A tyrosine sits on a helix of the target, a DUF1488 family protein from Pseudomonadota, one turn from an arginine. The site also takes in the N-terminal loop and a patch of strands, and the binder is an antibody Fv. Every structure and outcome here is a computer prediction, with no experiment behind it.

Target: MAPWPCDGGLCFTVYVDGVRVTAHATAATLQLHFDAPNPGDAALARAFYAHIERLQVEAVARYRLHPNAERKVHVTGLPMT

Starting design: VH: EVQLVESGGGLVQPGGSLRLSCAASGFTLRQDGMSWVRQAPGKGLEWVSVINDEGNTYYADSVKGRFTISRHNSKNTLYLQMNSLRAEDTAVYYCARQNYPQQVWGQGTTVTVSS VL: DIVMTQSPSFLSASVGDRVTITCRASQGVRFGLDAWYQQKPGKAPKLLIYATDMLDSGVPSRFSGSGSGTEFTLTISSLQPEDFATYYCQQDYGGEALTFGQGTKLEIK

Computed backbone of the complex, before any changes:
Amino acid sequence: MAPWPCDGGLCFTVYVDGVRVTAHATAATLQLHFDAPNPGDAALARAFYAHIERLQVEAVARYRLHPNAERKVHVTGLPMT
Amino acid sequence: EVQLVESGGGLVQPGGSLRLSCAASGFTLRQDGMSWVRQAPGKGLEWVSVINDEGNTYYADSVKGRFTISRHNSKNTLYLQMNSLRAEDTAVYYCARQNYPQQVWGQGTTVTVSS
Amino acid sequence: DIVMTQSPSFLSASVGDRVTITCRASQGVRFGLDAWYQQKPGKAPKLLIYATDMLDSGVPSRFSGSGSGTEFTLTISSLQPEDFATYYCQQDYGGEALTFGQGTKLEIK
Repeated sequence: MAPWPCDGGLCFTVYVDGVRVTAHATAATLQLHFDAPNPGDAALARAFYAHIERLQVEAVARYRLHPNAERKVHVTGLPMT
Repeated sequence: EVQLVESGGGLVQPGGSLRLSCAASGFTLRQDGMSWVRQAPGKGLEWVSVINDEGNTYYADSVKGRFTISRHNSKNTLYLQMNSLRAEDTAVYYCARQNYPQQVWGQGTTVTVSS
Repeated sequence: DIVMTQSPSFLSASVGDRVTITCRASQGVRFGLDAWYQQKPGKAPKLLIYATDMLDSGVPSRFSGSGSGTEFTLTISSLQPEDFATYYCQQDYGGEALTFGQGTKLEIK
């Protein structure tokens, strides 16, 4: 699934136990933790593809911890606690 | 172990119809963007159609109004319904999972439109 | 529809040569990225490069991609016998209009 620009970062889709969930990573998160060199859409998309497994795994794990009616999750690149 | 297998190709007269199938194994078809790509004999690749995970469909101008992409989630199968076939539709038709980085392509099924 | 134009359409080269294939989009695309494919006769296309410069799994490091906006290149740094094939660029922008270039046939001298 290809990401799209949203809310000053990128959004992407994951499926968590059959539920379609929208994940969000800010431009700051992608720059600080996923190697994006700048906040431009192309740089963010390349960072997404370079780290796609890590982003998807975190999105799934975070949603499982706090499911919600909006079916949204925020990816931070930080350890989960 | 992820695999796509096309079927349903054959010889058909101009104006005829044909339905192609693409059976998926090793992944859930519903959760991926899926496409059809064709290649006429001796020619380059031409995308034909795509369906996303939400069921939104898009078509190349050359096939709009004649071809319909769909999927059957319980059969884990992608379809291409081809109506009003023309000689220029003669090609090998591939189905593909368009996700990066690990794309999957079938081996193709041949459609020949000839009078 | 966006037109992807490859150059050259045909290339004859020797083993060990450095080859470059270019691709130009008729207008800008979302993200300004592309993908590259290799196809051998009778086979399905094989993805080489995605997101302009990301190597697909198992693709030899002699393949590389570069570019942005509307101009993209595929480079093979030292041509090997197995690299004789047809190469295609494709728009890489999220499942909308996945137009291919017309192809570049690479033949051995």

That tyrosine is Y49. Numbering is sequential along each chain, not by an antibody scheme. Binder residues are marked heavy-chain or light-chain, and unmarked ones are the target's. Each mutant is built on, and compared with, the incumbent, the best design so far.

## Mutant 1

Q: Heavy-chain D53, in CDR-H2, touches M1, hydrogen-bonds to Y15 and forms a salt bridge with R20. What does heavy-chain D53Y do?

A: It is predicted to bind far worse, with no reliable pose. Tyrosine probably crowds a spot suited to a small carboxylate, and cannot balance R20's charge.

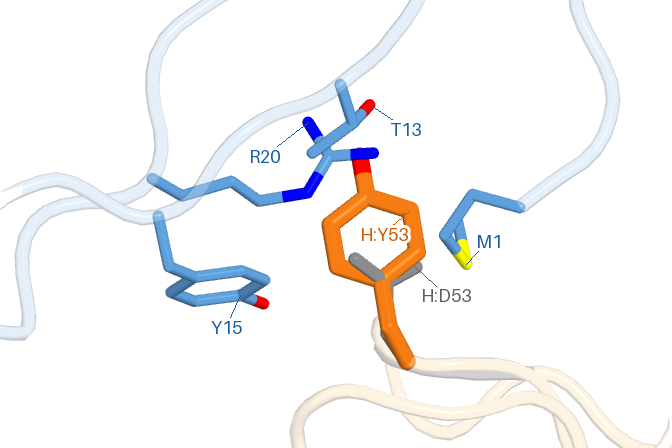
Heavy-chain D53Y overlaid on the earlier pose near M1, Y15 and R20, with the old side chain gray, the new orange and the target blue. Throughout, dashed lines are the polar contacts of just the one model drawn; the description keeps to bonds found in a majority of the models.

## Mutant 2

Q: Heavy-chain Q31 rests against Y15, heavy-chain Q102 has no stable contact, and light-chain L33 touches A45. What about heavy-chain Q31E and Q102Y with light-chain L33I?

A: The mutant is superior by the score and becomes the incumbent. The glutamate stays against Y15, the tyrosine grazes E53, and the isoleucine meets Y49. No single mutation can take the credit.

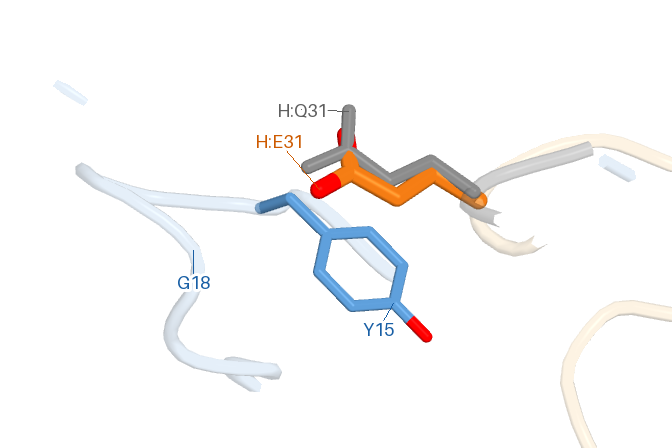
Heavy-chain Q31E beside Y15 and G18.

## Mutant 3

Q: Heavy-chain E31, Y100 and P101 contact Y15, Y49 and E53, respectively. How do heavy-chain E31I, Y100F and P101W fare?

A: The predicted effect is strongly negative, and no trustworthy pose emerges. Trading proline for bulky tryptophan may reshape CDR-H3, though the lost charge or hydroxyl could also matter.

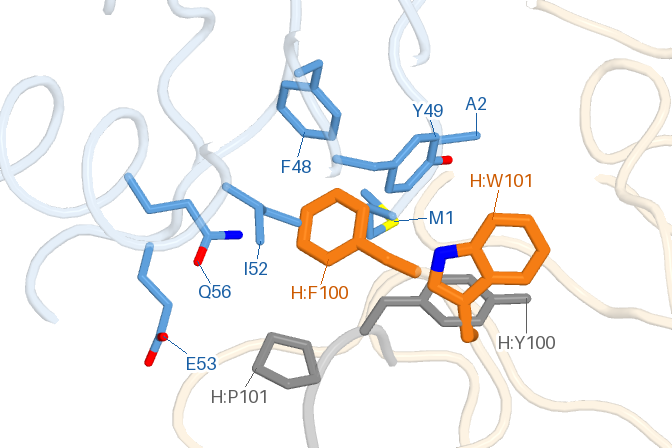
Heavy-chain Y100F and P101W overlaid on the earlier pose near Y49, I52 and E53.

## Mutant 4

Q: Light-chain M54, in CDR-L2, touches A50. What comes of light-chain M54L?

A: Predicted binding is better, and the leucine is carried forward. It contacts R46, Y49 and A50, while light-chain R30 picks up P5. A branched, less flexible side chain seems to fit this helix face more snugly.

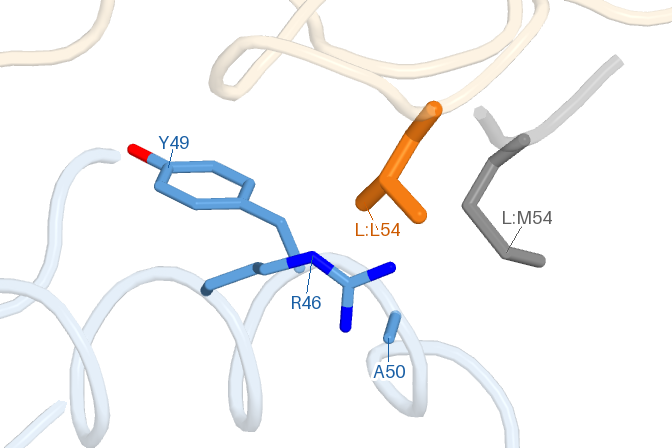
Light-chain M54L beside R46, Y49 and A50.

## Mutant 5

Q: Heavy-chain E54 and light-chain D53 form salt bridges with R20 and R46, and light-chain F31 nestles among P3, W4, P5, L10, D41 and A45. What about heavy-chain E54D with light-chain F31V and D53Q?

A: This mutant is far inferior by the score. Both bridges vanish, the valine only brushes A42 and A45, and light-chain R30 loses P5 and D41. Shorter reach, lost charge and lost bulk could each contribute.

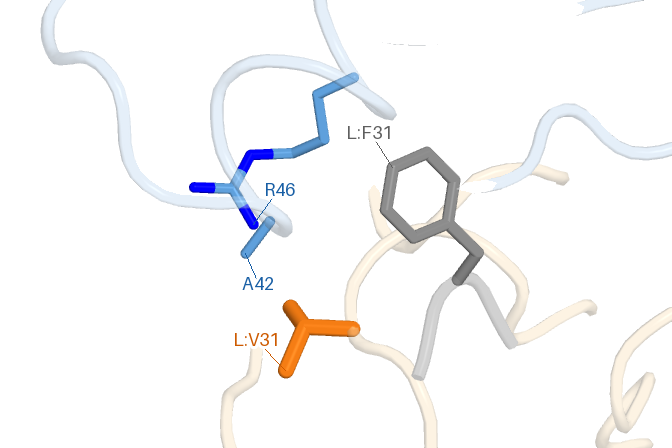
Light-chain F31V near A42 and R46, with the old binder overlaid on the new pose.

## Mutant 6

Q: Light-chain I33, in CDR-L1, lies against Y49. Does the reversion, light-chain I33L, matter?

A: The score is essentially unchanged, so the incumbent stays. Leucine touches Y49 too, suggesting that either isomer serves. Light-chain R30 loses its salt bridge with D41 at no apparent cost.

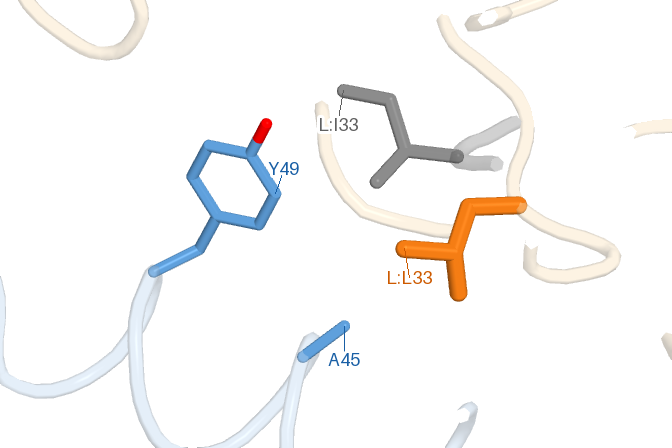
Light-chain I33L beside A45 and Y49.

## Mutant 7

Q: Heavy-chain E31 touches Y15, heavy-chain D53 bonds to Y15 and R20, and light-chain A51 meets Y49. What happens with heavy-chain E31Y and D53W plus light-chain A51W?

A: Modelled binding is much worse, and the pose is uncertain. Three large rings may not fit, and the aspartate is again replaced, as in mutant 1.

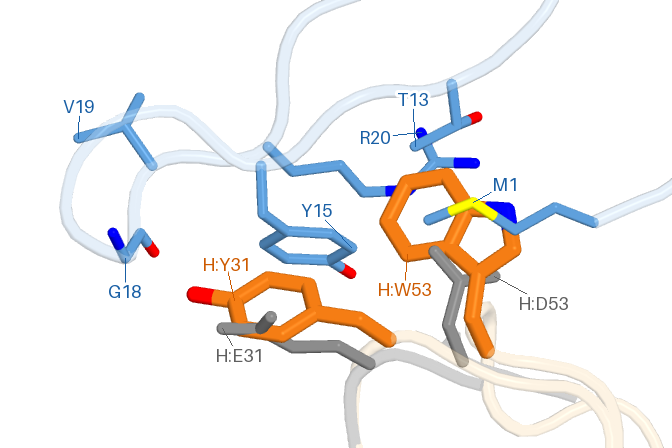
Heavy-chain D53W and E31Y overlaid on the earlier pose near M1, Y15 and R20.

## Mutant 8

Q: Light-chain F31 sits between the N-terminal loop and the helix, while light-chain G94 skims A2. What do light-chain F31K and G94V do?

A: Their predicted effect is sharply negative. The valine reaches W4, but the lysine finds no lasting contact. A flexible, charged side chain is probably a poor substitute for a ring in this largely nonpolar nook.

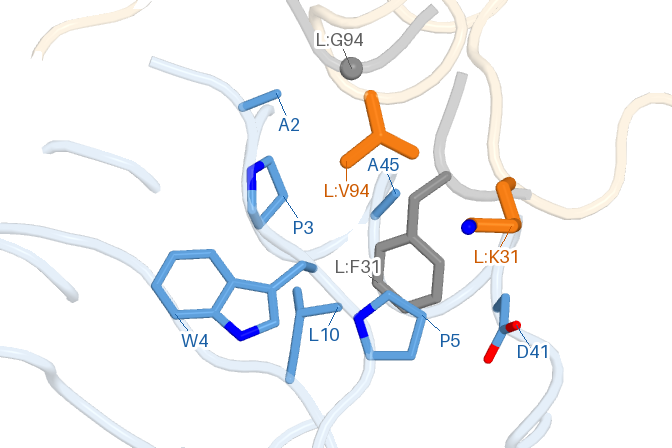
Light-chain F31K and G94V near P3, W4, P5 and A45.

## Mutant 9

Q: Heavy-chain Y100 leans on Y49, and light-chain D53 pairs with R46. How about heavy-chain Y100R with light-chain D53Y?

A: By the score, the pair is markedly inferior. The arginine only grazes Y49 and I52, and the new tyrosine touches R46 without a salt bridge. Losing either the ring contact or the charge pair could be responsible.

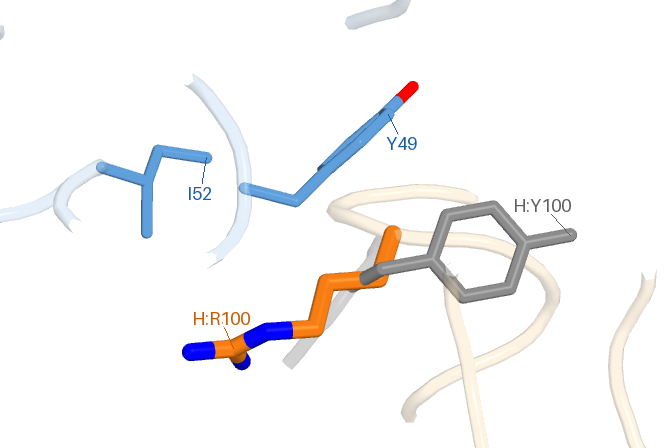
Heavy-chain Y100R beside Y49 and I52.

## Mutant 10

Q: Light-chain I33 touches Y49, while light-chain D34 has no stable contact. What follows from light-chain I33L and D34I?

A: The mutant is predicted to bind better and takes over as incumbent. The leucine spans A45, R46 and Y49, and light-chain R30 trades P5 and D41 for a hydrogen bond to the P3 backbone. The reversion alone was neutral, which points to light-chain D34I, alone or in partnership. The new isoleucine has no stable contact either, so it may act by settling CDR-L1.

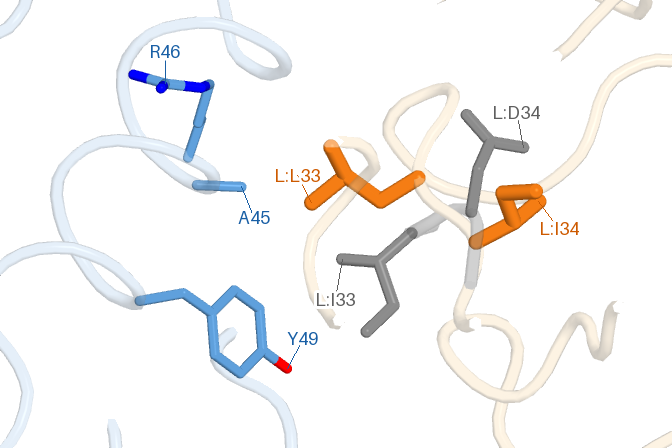
Light-chain I33L and D34I near A45, R46 and Y49.

## Mutant 11

Q: Heavy-chain G33 skims M1, heavy-chain E54 pairs with R20, and light-chain L33 lines the helix. What about heavy-chain G33M and E54Y with light-chain L33M?

A: Predicted binding is far worse. The tyrosine turns to M1 and W4, abandoning R20, and hydrogen bonds to Y15 disappear. The heavy-chain methionine holds no contact, and the light-chain one keeps only Y49. Disrupting the polar patch is one plausible cause.

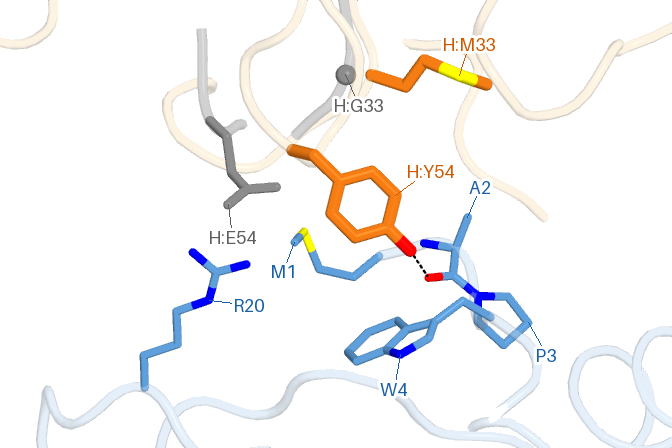
Heavy-chain E54Y and G33M near M1, W4 and R20, with the old binder overlaid on the new pose.

## Mutant 12

Q: Heavy-chain N99 brushes M1, and light-chain V29 has no stable contact. What do heavy-chain N99D and light-chain V29S change?

A: The predicted effect is neutral, and neither is kept. The aspartate hydrogen-bonds to the M1 backbone and heavy-chain Y102 to Q56, while the serine makes no lasting contact. Light-chain R30 loses its bond to P3, perhaps offsetting the gains.

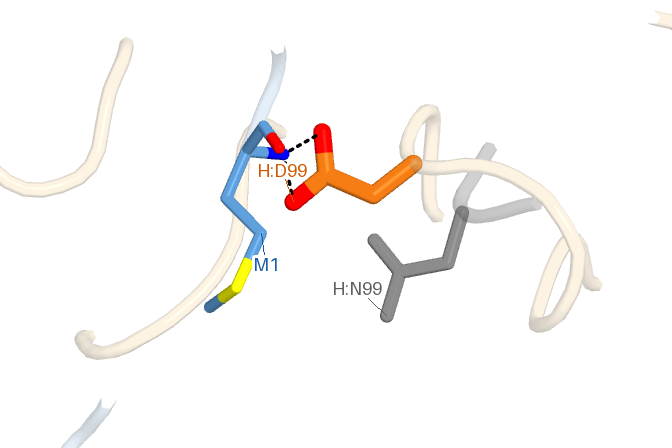
Heavy-chain N99D beside M1.

## Mutant 13

Q: Light-chain A97, in CDR-L3, makes no lasting contact. What does light-chain A97H do?

A: The mutant ties with the incumbent, which stays. Histidine does not engage the target either, which likely explains the tie.

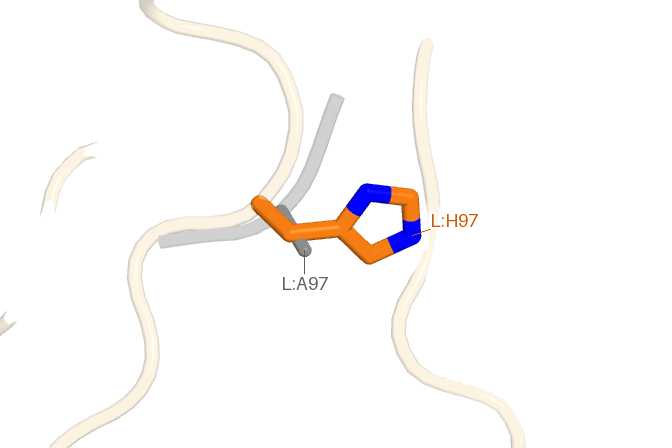
Light-chain A97H, with no target residue close enough to draw.

## Mutant 14

Q: Heavy-chain G33 skims M1, light-chain A51 touches Y49, and light-chain D53 pairs with R46. How do heavy-chain G33R and light-chain A51V and D53S fare?

A: The predicted effect is heavily negative. The valine keeps Y49, but neither arginine nor serine holds a contact, and CDR-L1 loses its grip on P3. The broken salt bridge is a suspect, as is bulk in place of glycine.

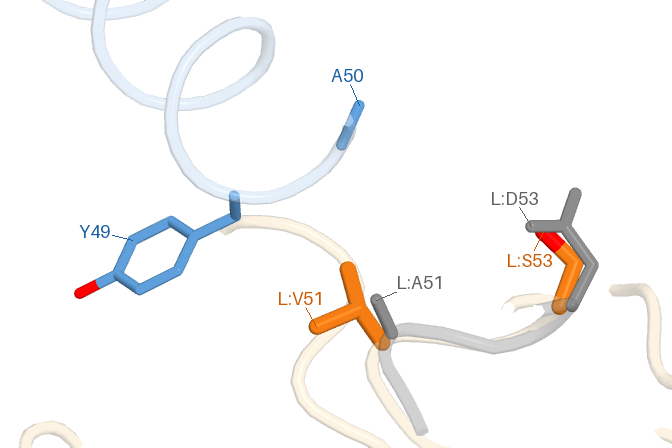
Light-chain A51V and D53S near Y49 and A50, with the old binder overlaid on the new pose.

## Mutant 15

Q: Light-chain Y93, in CDR-L3, has no stable contact. What about light-chain Y93R?

A: Predicted binding is about the same, and the mutation is not kept. Arginine also stays off the target, so the position appears tolerant.

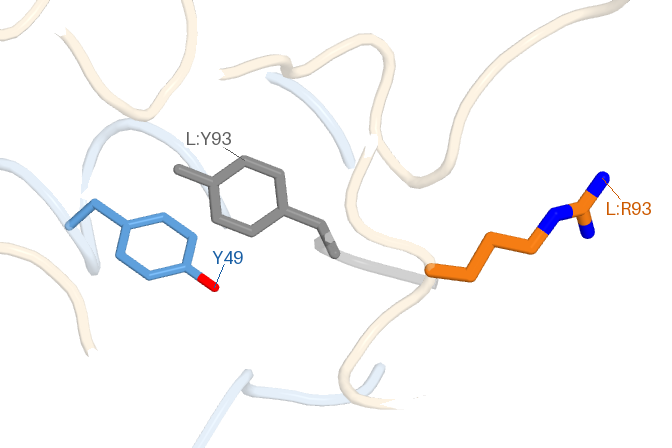
Light-chain Y93R, with Y49 nearby.

## Mutant 16

Q: Heavy-chain N99 brushes M1, and light-chain G94 now has no lasting contact. What comes of heavy-chain N99D with light-chain G94D?

A: The score is level, leaving the incumbent in place. The hydrogen bonds to M1 and Q56 from mutant 12 return, and the light-chain aspartate stays unengaged. The new bonds may only repay the cost of displacing water.

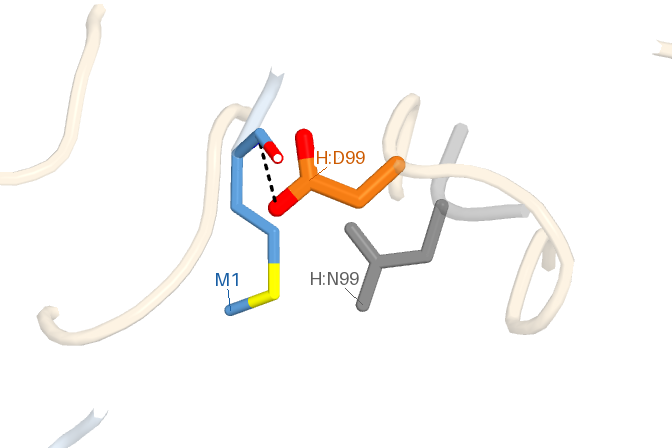
Heavy-chain N99D next to M1.

## Mutant 17

Q: Heavy-chain Y100 rests on Y49, while light-chain Y93 stays off the target. What do heavy-chain Y100H and light-chain Y93R do?

A: This pair is inferior by the score. The histidine leaves Y49 and only grazes M1, and the arginine remains unengaged. Since light-chain Y93R alone was neutral, the smaller, more polar ring is the likely cause.

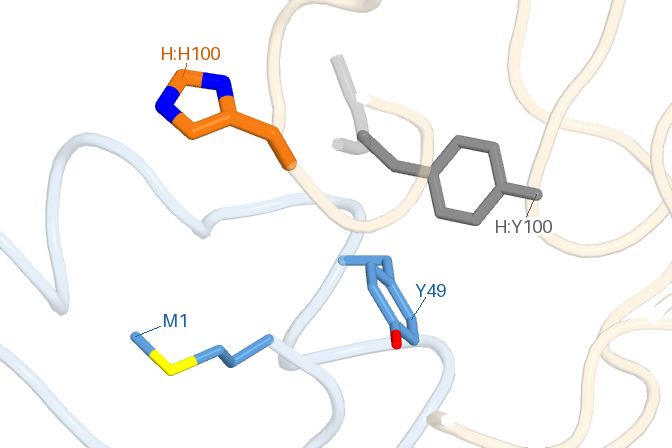
Heavy-chain Y100H near M1 and Y49.

## Mutant 18

Q: Heavy-chain E31 touches Y15, and light-chain L54 covers R46, Y49 and A50. What about heavy-chain E31I with light-chain L54I?

A: The mutant is predicted to bind worse. Both isoleucines keep those contacts, though heavy-chain R30 loses its hydrogen bond to Y15. The contacts do not reveal which mutation is responsible.

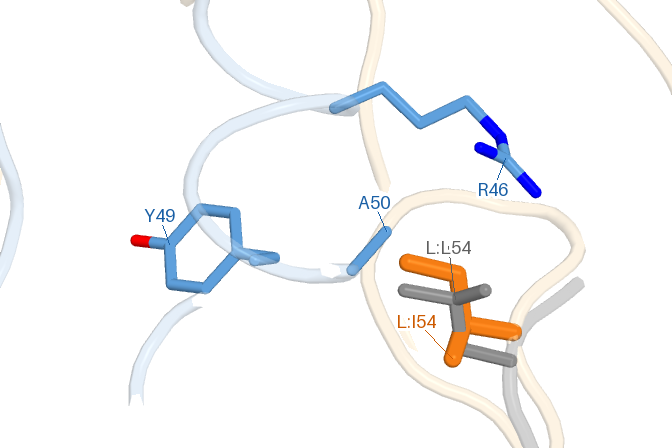
Light-chain L54I beside R46, Y49 and A50.

## What the target wants

The best design is mutant 10, far superior to the start by the score and with a confidently predicted interface. It carries heavy-chain Q31E and Q102Y and light-chain D34I and M54L.

Final design: VH: EVQLVESGGGLVQPGGSLRLSCAASGFTLREDGMSWVRQAPGKGLEWVSVINDEGNTYYADSVKGRFTISRHNSKNTLYLQMNSLRAEDTAVYYCARQNYPYQVWGQGTTVTVSS VL: DIVMTQSPSFLSASVGDRVTITCRASQGVRFGLIAWYQQKPGKAPKLLIYATDLLDSGVPSRFSGSGSGTEFTLTISSLQPEDFATYYCQQDYGGEALTFGQGTKLEIK

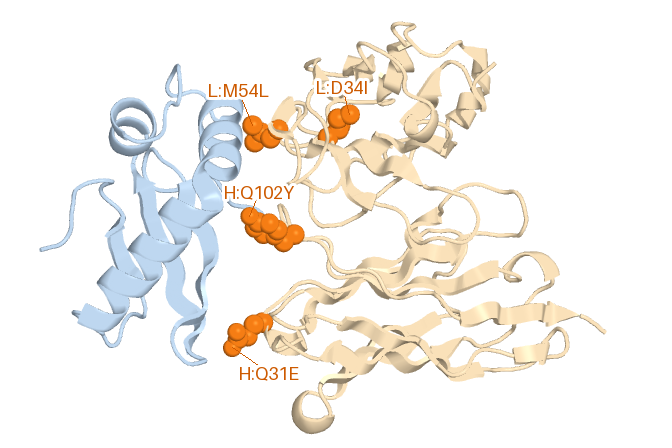
The final complex, with the target pale blue, the binder pale orange and side chains that differ from the start as orange spheres.

The predictions favor surrounding Y49 with aromatic and aliphatic side chains: tyrosines at heavy-chain 100 and light-chain 50, alanine at light-chain 51, leucine at light-chain 54, and leucine or isoleucine at light-chain 33. They also favor phenylalanine at light-chain 31, between the N-terminal prolines and the helix, and isoleucine over aspartate at light-chain 34.

Both target arginines appear to want acids: heavy-chain D53 and E54 for R20, and light-chain D53 for R46. Y15 takes hydrogen bonds from heavy-chain R30 and D53, with heavy-chain E31 alongside.

The predictions disfavor breaking those salt bridges, replacing the contacting rings, or enlarging heavy-chain G33, although most of that evidence comes from combined mutations. The changes tried at light-chain 93 and 97, and heavy-chain N99D, bring no predicted gain.